# Side-chain changes in a minibinder against a cupin protein

The target is a quercetin dioxygenase-like cupin family protein.

Target sequence: MKKMTLIALLGALCFAVTGNAQDAIFPKGQKGPDEFFTGNAYPYGLVQADSIYTTLAGNVYFEAGARSHWHSHPAGQLLIVIDGTGYHQIEGQPKEIITKGDVVKCPPNTKHWHGASKDEGMSHIYVIPNTEKGIVEWMEPVSDAQYNN

Starting minibinder: MLRTVKAQLIPEGEELILKLEVTEGKKITYLEFVADISRSDFESKDSNEQLKAAIEAVKAGLEEAGYKNVKIKPYVYEFAAGGVIVLLLEIL

Here is the predicted structure of the unmutated complex.
Amino acid sequence: MKKMTLIALLGALCFAVTGNAQDAIFPKGQKGPDEFFTGNAYPYGLVQADSIYTTLAGNVYFEAGARSHWHSHPAGQLLIVIDGTGYHQIEGQPKEIITKGDVVKCPPNTKHWHGASKDEGMSHIYVIPNTEKGIVEWMEPVSDAQYNN
Amino acid sequence: MLRTVKAQLIPEGEELILKLEVTEGKKITYLEFVADISRSDFESKDSNEQLKAAIEAVKAGLEEAGYKNVKIKPYVYEFAAGGVIVLLLEIL
Repeated sequence: MKKMTLIALLGALCFAVTGNAQDAIFPKGQKGPDEFFTGNAYPYGLVQADSIYTTLAGNVYFEAGARSHWHSHPAGQLLIVIDGTGYHQIEGQPKEIITKGDVVKCPPNTKHWHGASKDEGMSHIYVIPNTEKGIVEWMEPVSDAQYNN
Repeated sequence: MLRTVKAQLIPEGEELILKLEVTEGKKITYLEFVADISRSDFESKDSNEQLKAAIEAVKAGLEEAGYKNVKIKPYVYEFAAGGVIVLLLEIL
């Protein structure tokens, strides 16, 4: 019984294996609950506040169109955009486009939201300092009308 | 007075270890329990049902430690290194 070998055709199949996925700086984590987010957002905790470092920090990856609810922080919040394109809006102010490398300082007790742009995902680090003053006050979802305004 | 809880659900085999750090002004209390829900049952839930189950586990742990009429407001629910679930909560 003769074996037909197709080995000669394997040499003609030159596929460039391209890595389309690049490891994120941080793990994606799990989808965050609808209580805090609209759409697919993936919070990942980095720094859990303690008695020495009263700072909370994490990464959030937002899929396009995903965003936080409206909220405020008694001690303020910093956002450091590490990838993609997103939005930040303080209540009563115009929505701002935020991109990789941007740093946002949201003042204490200021109602705001943040998330990805309509067409592109976004990742940011959040930093909540002085958590002994309070962490967050979650408010209503950001409606599609507000998001698109 | 603001009363906050930093909670961790830590997978160890089929068990979930619940660690609580309760802050009441300058007083900090550390508590540790085995959660009633198994790891496999917890991980089978979506994130909304996981949040509910985690809140019930924290409530049960606080009640076992002597807190009464516990009502919980969640602030943060995040996955972290080592498969740990991190929660930040307020006791109302």

None of these binders has been made or tested, so every structure and binding effect is a computed prediction.

## Round 1: V76N and E78L

Q: Binder Val76 only grazes the target, while Glu78 lies against target Pro43, Gly45 and Tyr126, hydrogen bonding to the last two. Would V76N with E78L be an upgrade?

A: No, a large predicted downgrade. Leu78 touches target Gly45 and Gln48 but cannot make those hydrogen bonds, and bonds from binder Lys6, Phe79 and Ala81 vanish too. Asn76 stays marginal. Lost polar anchoring is a likely cause, though either change could contribute.

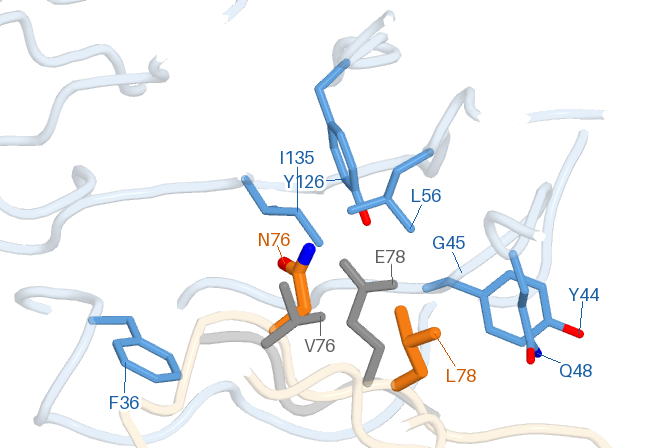
E78L and V76N near target Phe36, Gly45 and Tyr126, with old side chains gray, new ones orange and target residues blue. Only one of the repeated predictions is pictured each time, with dashes for its possible hydrogen bonds; the text follows the consensus of the predictions, so the two can differ.

## Round 2: S47N

Q: Ser47, in the binder's second helix, hydrogen bonds to the backbone of target Lys31. How does S47N compare with the template, our best design so far?

A: It probably underperforms. Asn47 keeps the bond and adds packing against Lys31, so the contacts leave the drop unexplained.

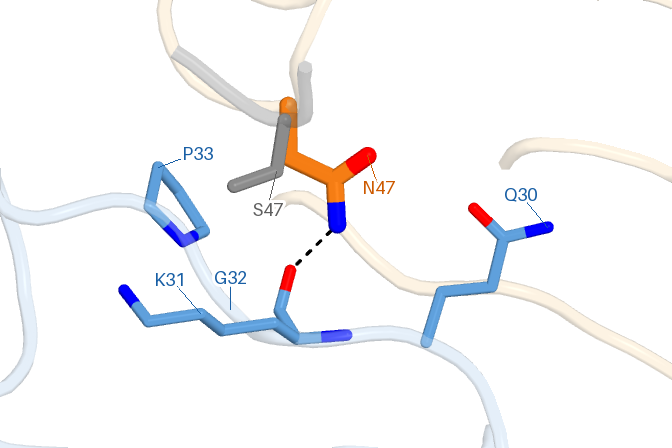
S47N beside target Gln30 through Pro33.

## Round 3: Y75I and E78T

Q: Binder Tyr75 shares strand 4 with Glu78, resting on target Ile135 and Val136 with a backbone bond to Trp138. Is binding preserved with Y75I and E78T?

A: No, predicted binding is reduced. Ile75 keeps those contacts. Thr78 bonds to the target backbone from Pro43 to Gly45 but loses Tyr126, and binder Lys6 and Val86 lose contacts as well. Threonine may be too short.

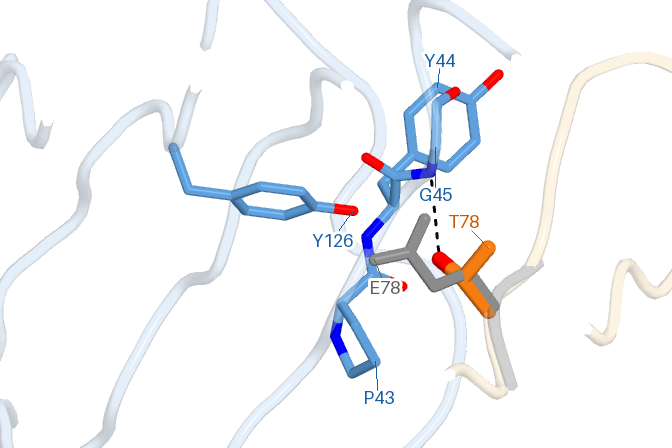
E78T with target Pro43, Tyr44, Gly45 and Tyr126.

## Round 4: F79Q

Q: Binder Phe79 contacts target Gly29, Gln30 and Tyr44, and pairs backbone to backbone with Gly45. After F79Q, how does binding compare?

A: It is predicted to be better, and this becomes the template. Gln79 gives up only Tyr44. Binder Ala80 settles onto Gly45, while Glu78 stops packing against target Tyr126 but still bonds to it. A flexible, polar side chain may suit this loop better than a ring.

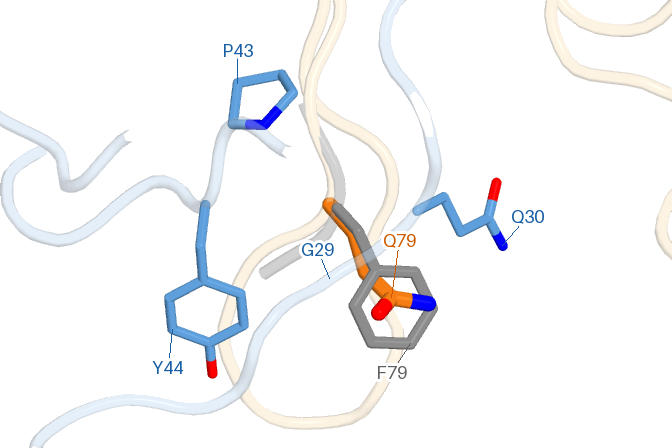
F79Q among target Gly29, Gln30, Pro43 and Tyr44.

## Round 5: P74L and Q79R

Q: Binder Pro74 sits against target Phe36, and Gln79 against target Gly29 and Gln30. Suppose we swap in P74L and Q79R: an upgrade?

A: No, a computed downgrade. Leu74 still meets Phe36 and Arg79 bonds to Gln30, but binder Ser47 and Asn48 lose their hydrogen bonds to target Lys31 and Asp34. Loosening that helix may outweigh the gains.

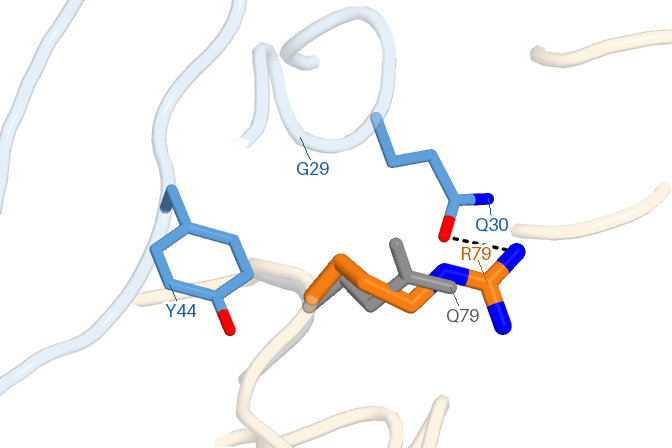
Q79R near target Gly29, Gln30 and Tyr44.

## Round 6: P74A and E78D

Q: P74A trims the binder residue facing target Phe36, and E78D shortens the one bonded to target Tyr126. How does the pair perform?

A: It probably falls far short of the template. The binder shifts, Ala74 moves to target Val136, and Asp78 misses Tyr126. Backbone bonds to target Tyr44 and Gly45 also break. Charge without reach seems insufficient at 78, although losing the proline may matter too.

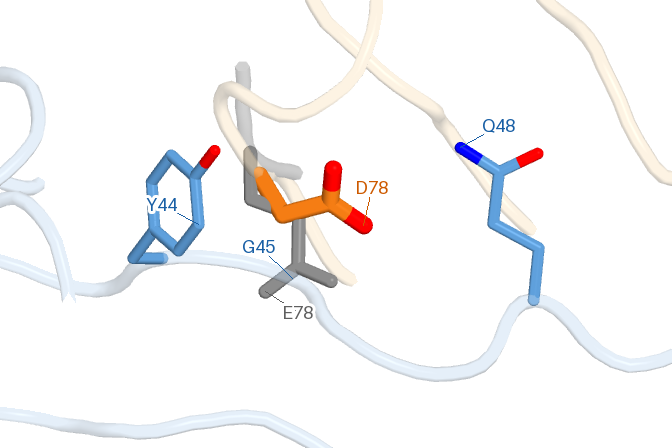
E78D near target Tyr44, Gly45 and Gln48, with the old binder overlaid on the new pose.

## Round 7: P74S

Q: P74S alone replaces the binder proline resting on target Phe36. Is binding preserved?

A: No, it is expected to weaken. Ser74 bonds to the backbone of target Val136, the binder shifts again, and its Lys73 loses a salt bridge to target Glu137. Proline's rigid ring may help position strand 4.

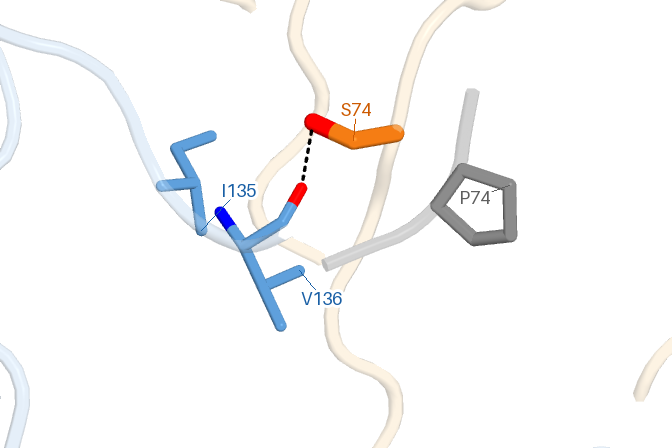
P74S beside target Ile135 and Val136, with the old binder overlaid on the new pose.

## Round 8: K73R and Q79H

Q: Binder Lys73 pairs with target Glu137, and Gln79 touches target Gly29 and Gln30. Following K73R and Q79H, how does binding compare?

A: Modelled binding is worse. Arg73 retains the salt bridge, while His79 trades the Gly29 contact for a hydrogen bond to Gln30. These small differences offer no clear explanation.

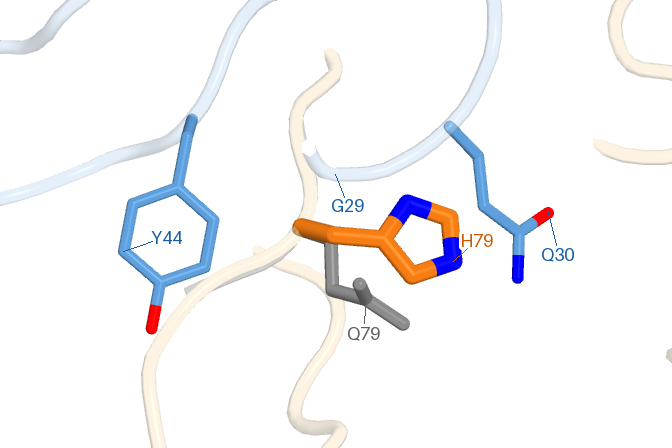
Q79H with target Gly29, Gln30 and Tyr44.

## Round 9: K19E and S47T

Q: Binder Lys19, on strand 2, has no lasting contact with the target, whereas Ser47 bonds to target Lys31. Would K19E with S47T be an upgrade?

A: No, a large predicted downgrade. The binder cannot be reliably placed on the target, so there are no contacts to interpret, and this round alone cannot assign blame.

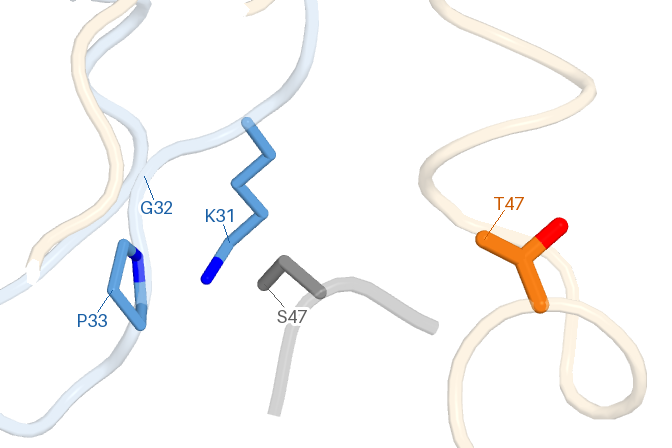
S47T near target Lys31, Gly32 and Pro33, with the variant overlaid on the template's pose.

## Round 10: S47T and Y75L

Q: Binder Ser47 holds the backbone of target Lys31, and Tyr75 covers target Ile135 and Val136. How do S47T and Y75L fare together?

A: They probably outperform the template, and both carry forward. Thr47 keeps the bond and nestles against target Lys31, Gly32 and Pro33, while Leu75 preserves tyrosine's contacts. Threonine's extra methyl may improve the fit, though neither change is isolated. The result also casts suspicion on round 9's charge reversal, K19E.

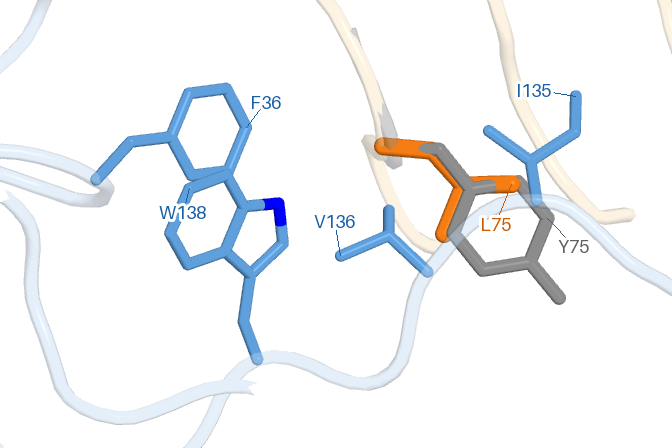
Y75L among target Phe36, Ile135, Val136 and Trp138.

## Round 11: N48D and A80Y

Q: Binder Asn48 bonds to both backbone and side chain of target Asp34, and Ala80 touches target Gly45. Does binding survive N48D and A80Y?

A: Yes, predicted binding is essentially preserved, and the template stays. Tyr80 stretches along target Gly45 through Gln48, but Asp48 loses the side-chain bond and puts a negative charge beside Asp34. Packing and repulsion may cancel.

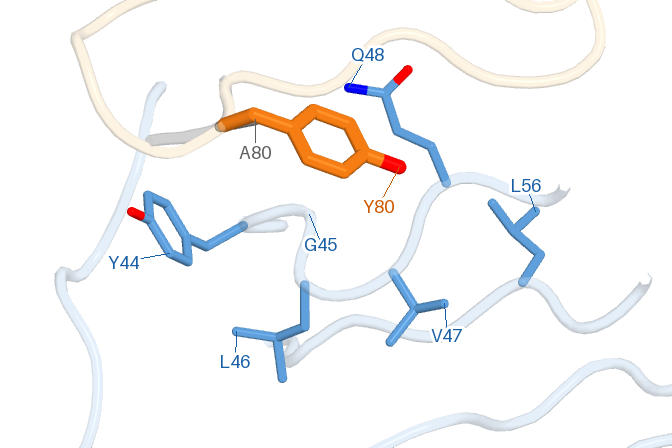
A80Y along target Tyr44 through Gln48 and Leu56.

## Round 12: K73T and L88M

Q: Binder Lys73 pairs with target Glu137, while Leu88, on strand 5, meets target Leu56 and Ile135. Where do K73T and L88M leave binding?

A: It is computed to be comparable, so neither is kept. Thr73 abandons the salt bridge and Met88 retains only Ile135, which suggests the bridge is dispensable.

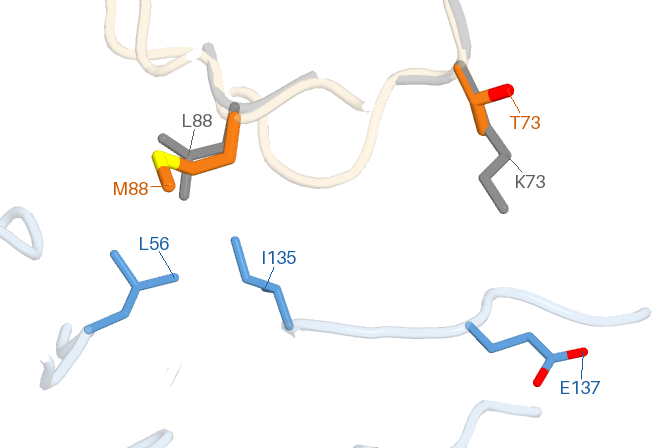
L88M and K73T with target Leu56, Ile135 and Glu137.

## Round 13: L75F and Q79M

Q: Binder Leu75 lies on target Ile135 and Val136, and Gln79 on target Gly29. Would swapping in L75F and Q79M be an upgrade?

A: No, a predicted downgrade. Phe75 loses Ile135, and Met79 moves from Gly29 to target Gln30. A poorer fit at 75 or lost polarity at 79 could be responsible.

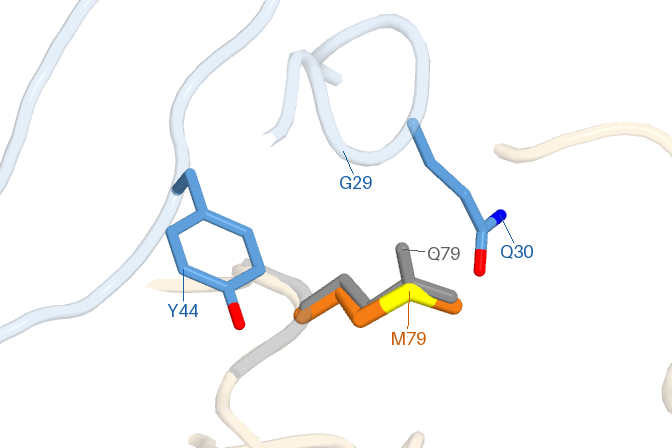
Q79M beside target Gly29, Gln30 and Tyr44.

## Round 14: I72L and L88F

Q: Binder Ile72 does not consistently touch the target, while Leu88 contacts target Leu56 and Ile135. How do I72L and L88F measure up?

A: They probably outperform the template, and both are adopted. Phe88 keeps both contacts and reaches target Ala49, although binder Leu51 and Gln79 each shed a contact. Fuller coverage of this hydrophobic patch is plausibly the reason, but Leu72, still off the interface, could help indirectly.

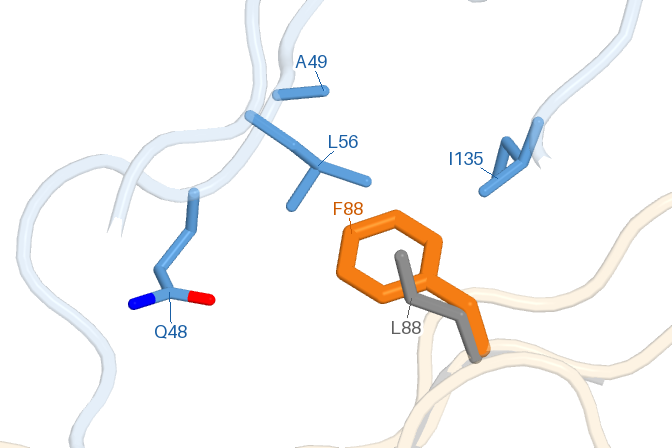
L88F among target Gln48, Ala49, Leu56 and Ile135.

## Round 15: I85L

Q: Binder Ile85, on strand 5, just brushes target Gln30. Is binding preserved with I85L?

A: Yes, it is predicted to be essentially unchanged, and the template stands. Leu85 is equally peripheral, which likely explains the indifference.

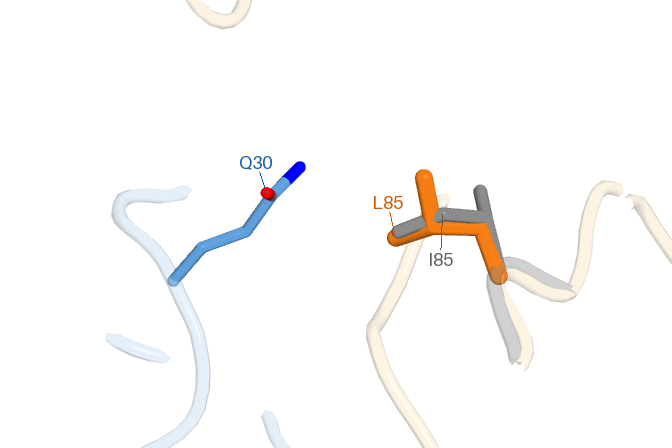
I85L near target Gln30.

## Round 16: F88W

Q: Binder Phe88 covers target Ala49, Leu56 and Ile135. Following F88W, how does binding compare?

A: Expected binding is comparable, so phenylalanine stays. Trp88 holds the same contacts and adds a hydrogen bond to target Gln48, which may merely replace bonds to water.

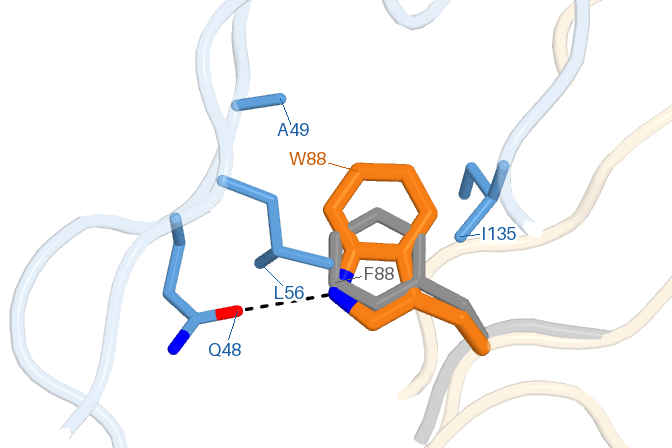
F88W with target Gln48, Ala49, Leu56 and Ile135.

## What this target wants

The best design comes from round 14 and carries S47T, I72L, Y75L, F79Q and L88F. It is predicted to bind far better than the start, with a confidently modelled interface.

Final sequence: MLRTVKAQLIPEGEELILKLEVTEGKKITYLEFVADISRSDFESKDTNEQLKAAIEAVKAGLEEAGYKNVKLKPLVYEQAAGGVIVLFLEIL

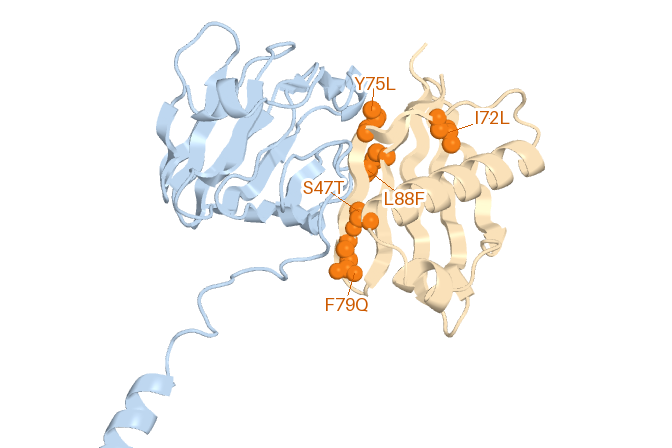
The final complex, with the target pale blue, the binder pale orange and side chains that differ from the start as orange spheres.

The predictions favor a binder whose strand 4 keeps its backbone bonds to target Tyr44, Gly45 and Trp138. Along that strand, they favor rigid Pro74 against target Phe36, Glu78 with the reach to bond target Tyr126, and neutral, polar Gln79.

Around that core, the favored binder has compact Thr47 against the target's Lys31 to Pro33 loop, aliphatic Leu75 on target Ile135 and Val136, and aromatic Phe88 over target Ala49, Leu56 and Ile135, though each arrives as part of a pair. Uncharged Asn48 appears to suit the target's acidic Asp34, while binder positions 73 and 85 look more forgiving.

The predictions argue against replacing binder Pro74 or Glu78 and against asparagine at 47. Less certainly, because only paired changes test them, they disfavor K19E and arginine, histidine or methionine at 79.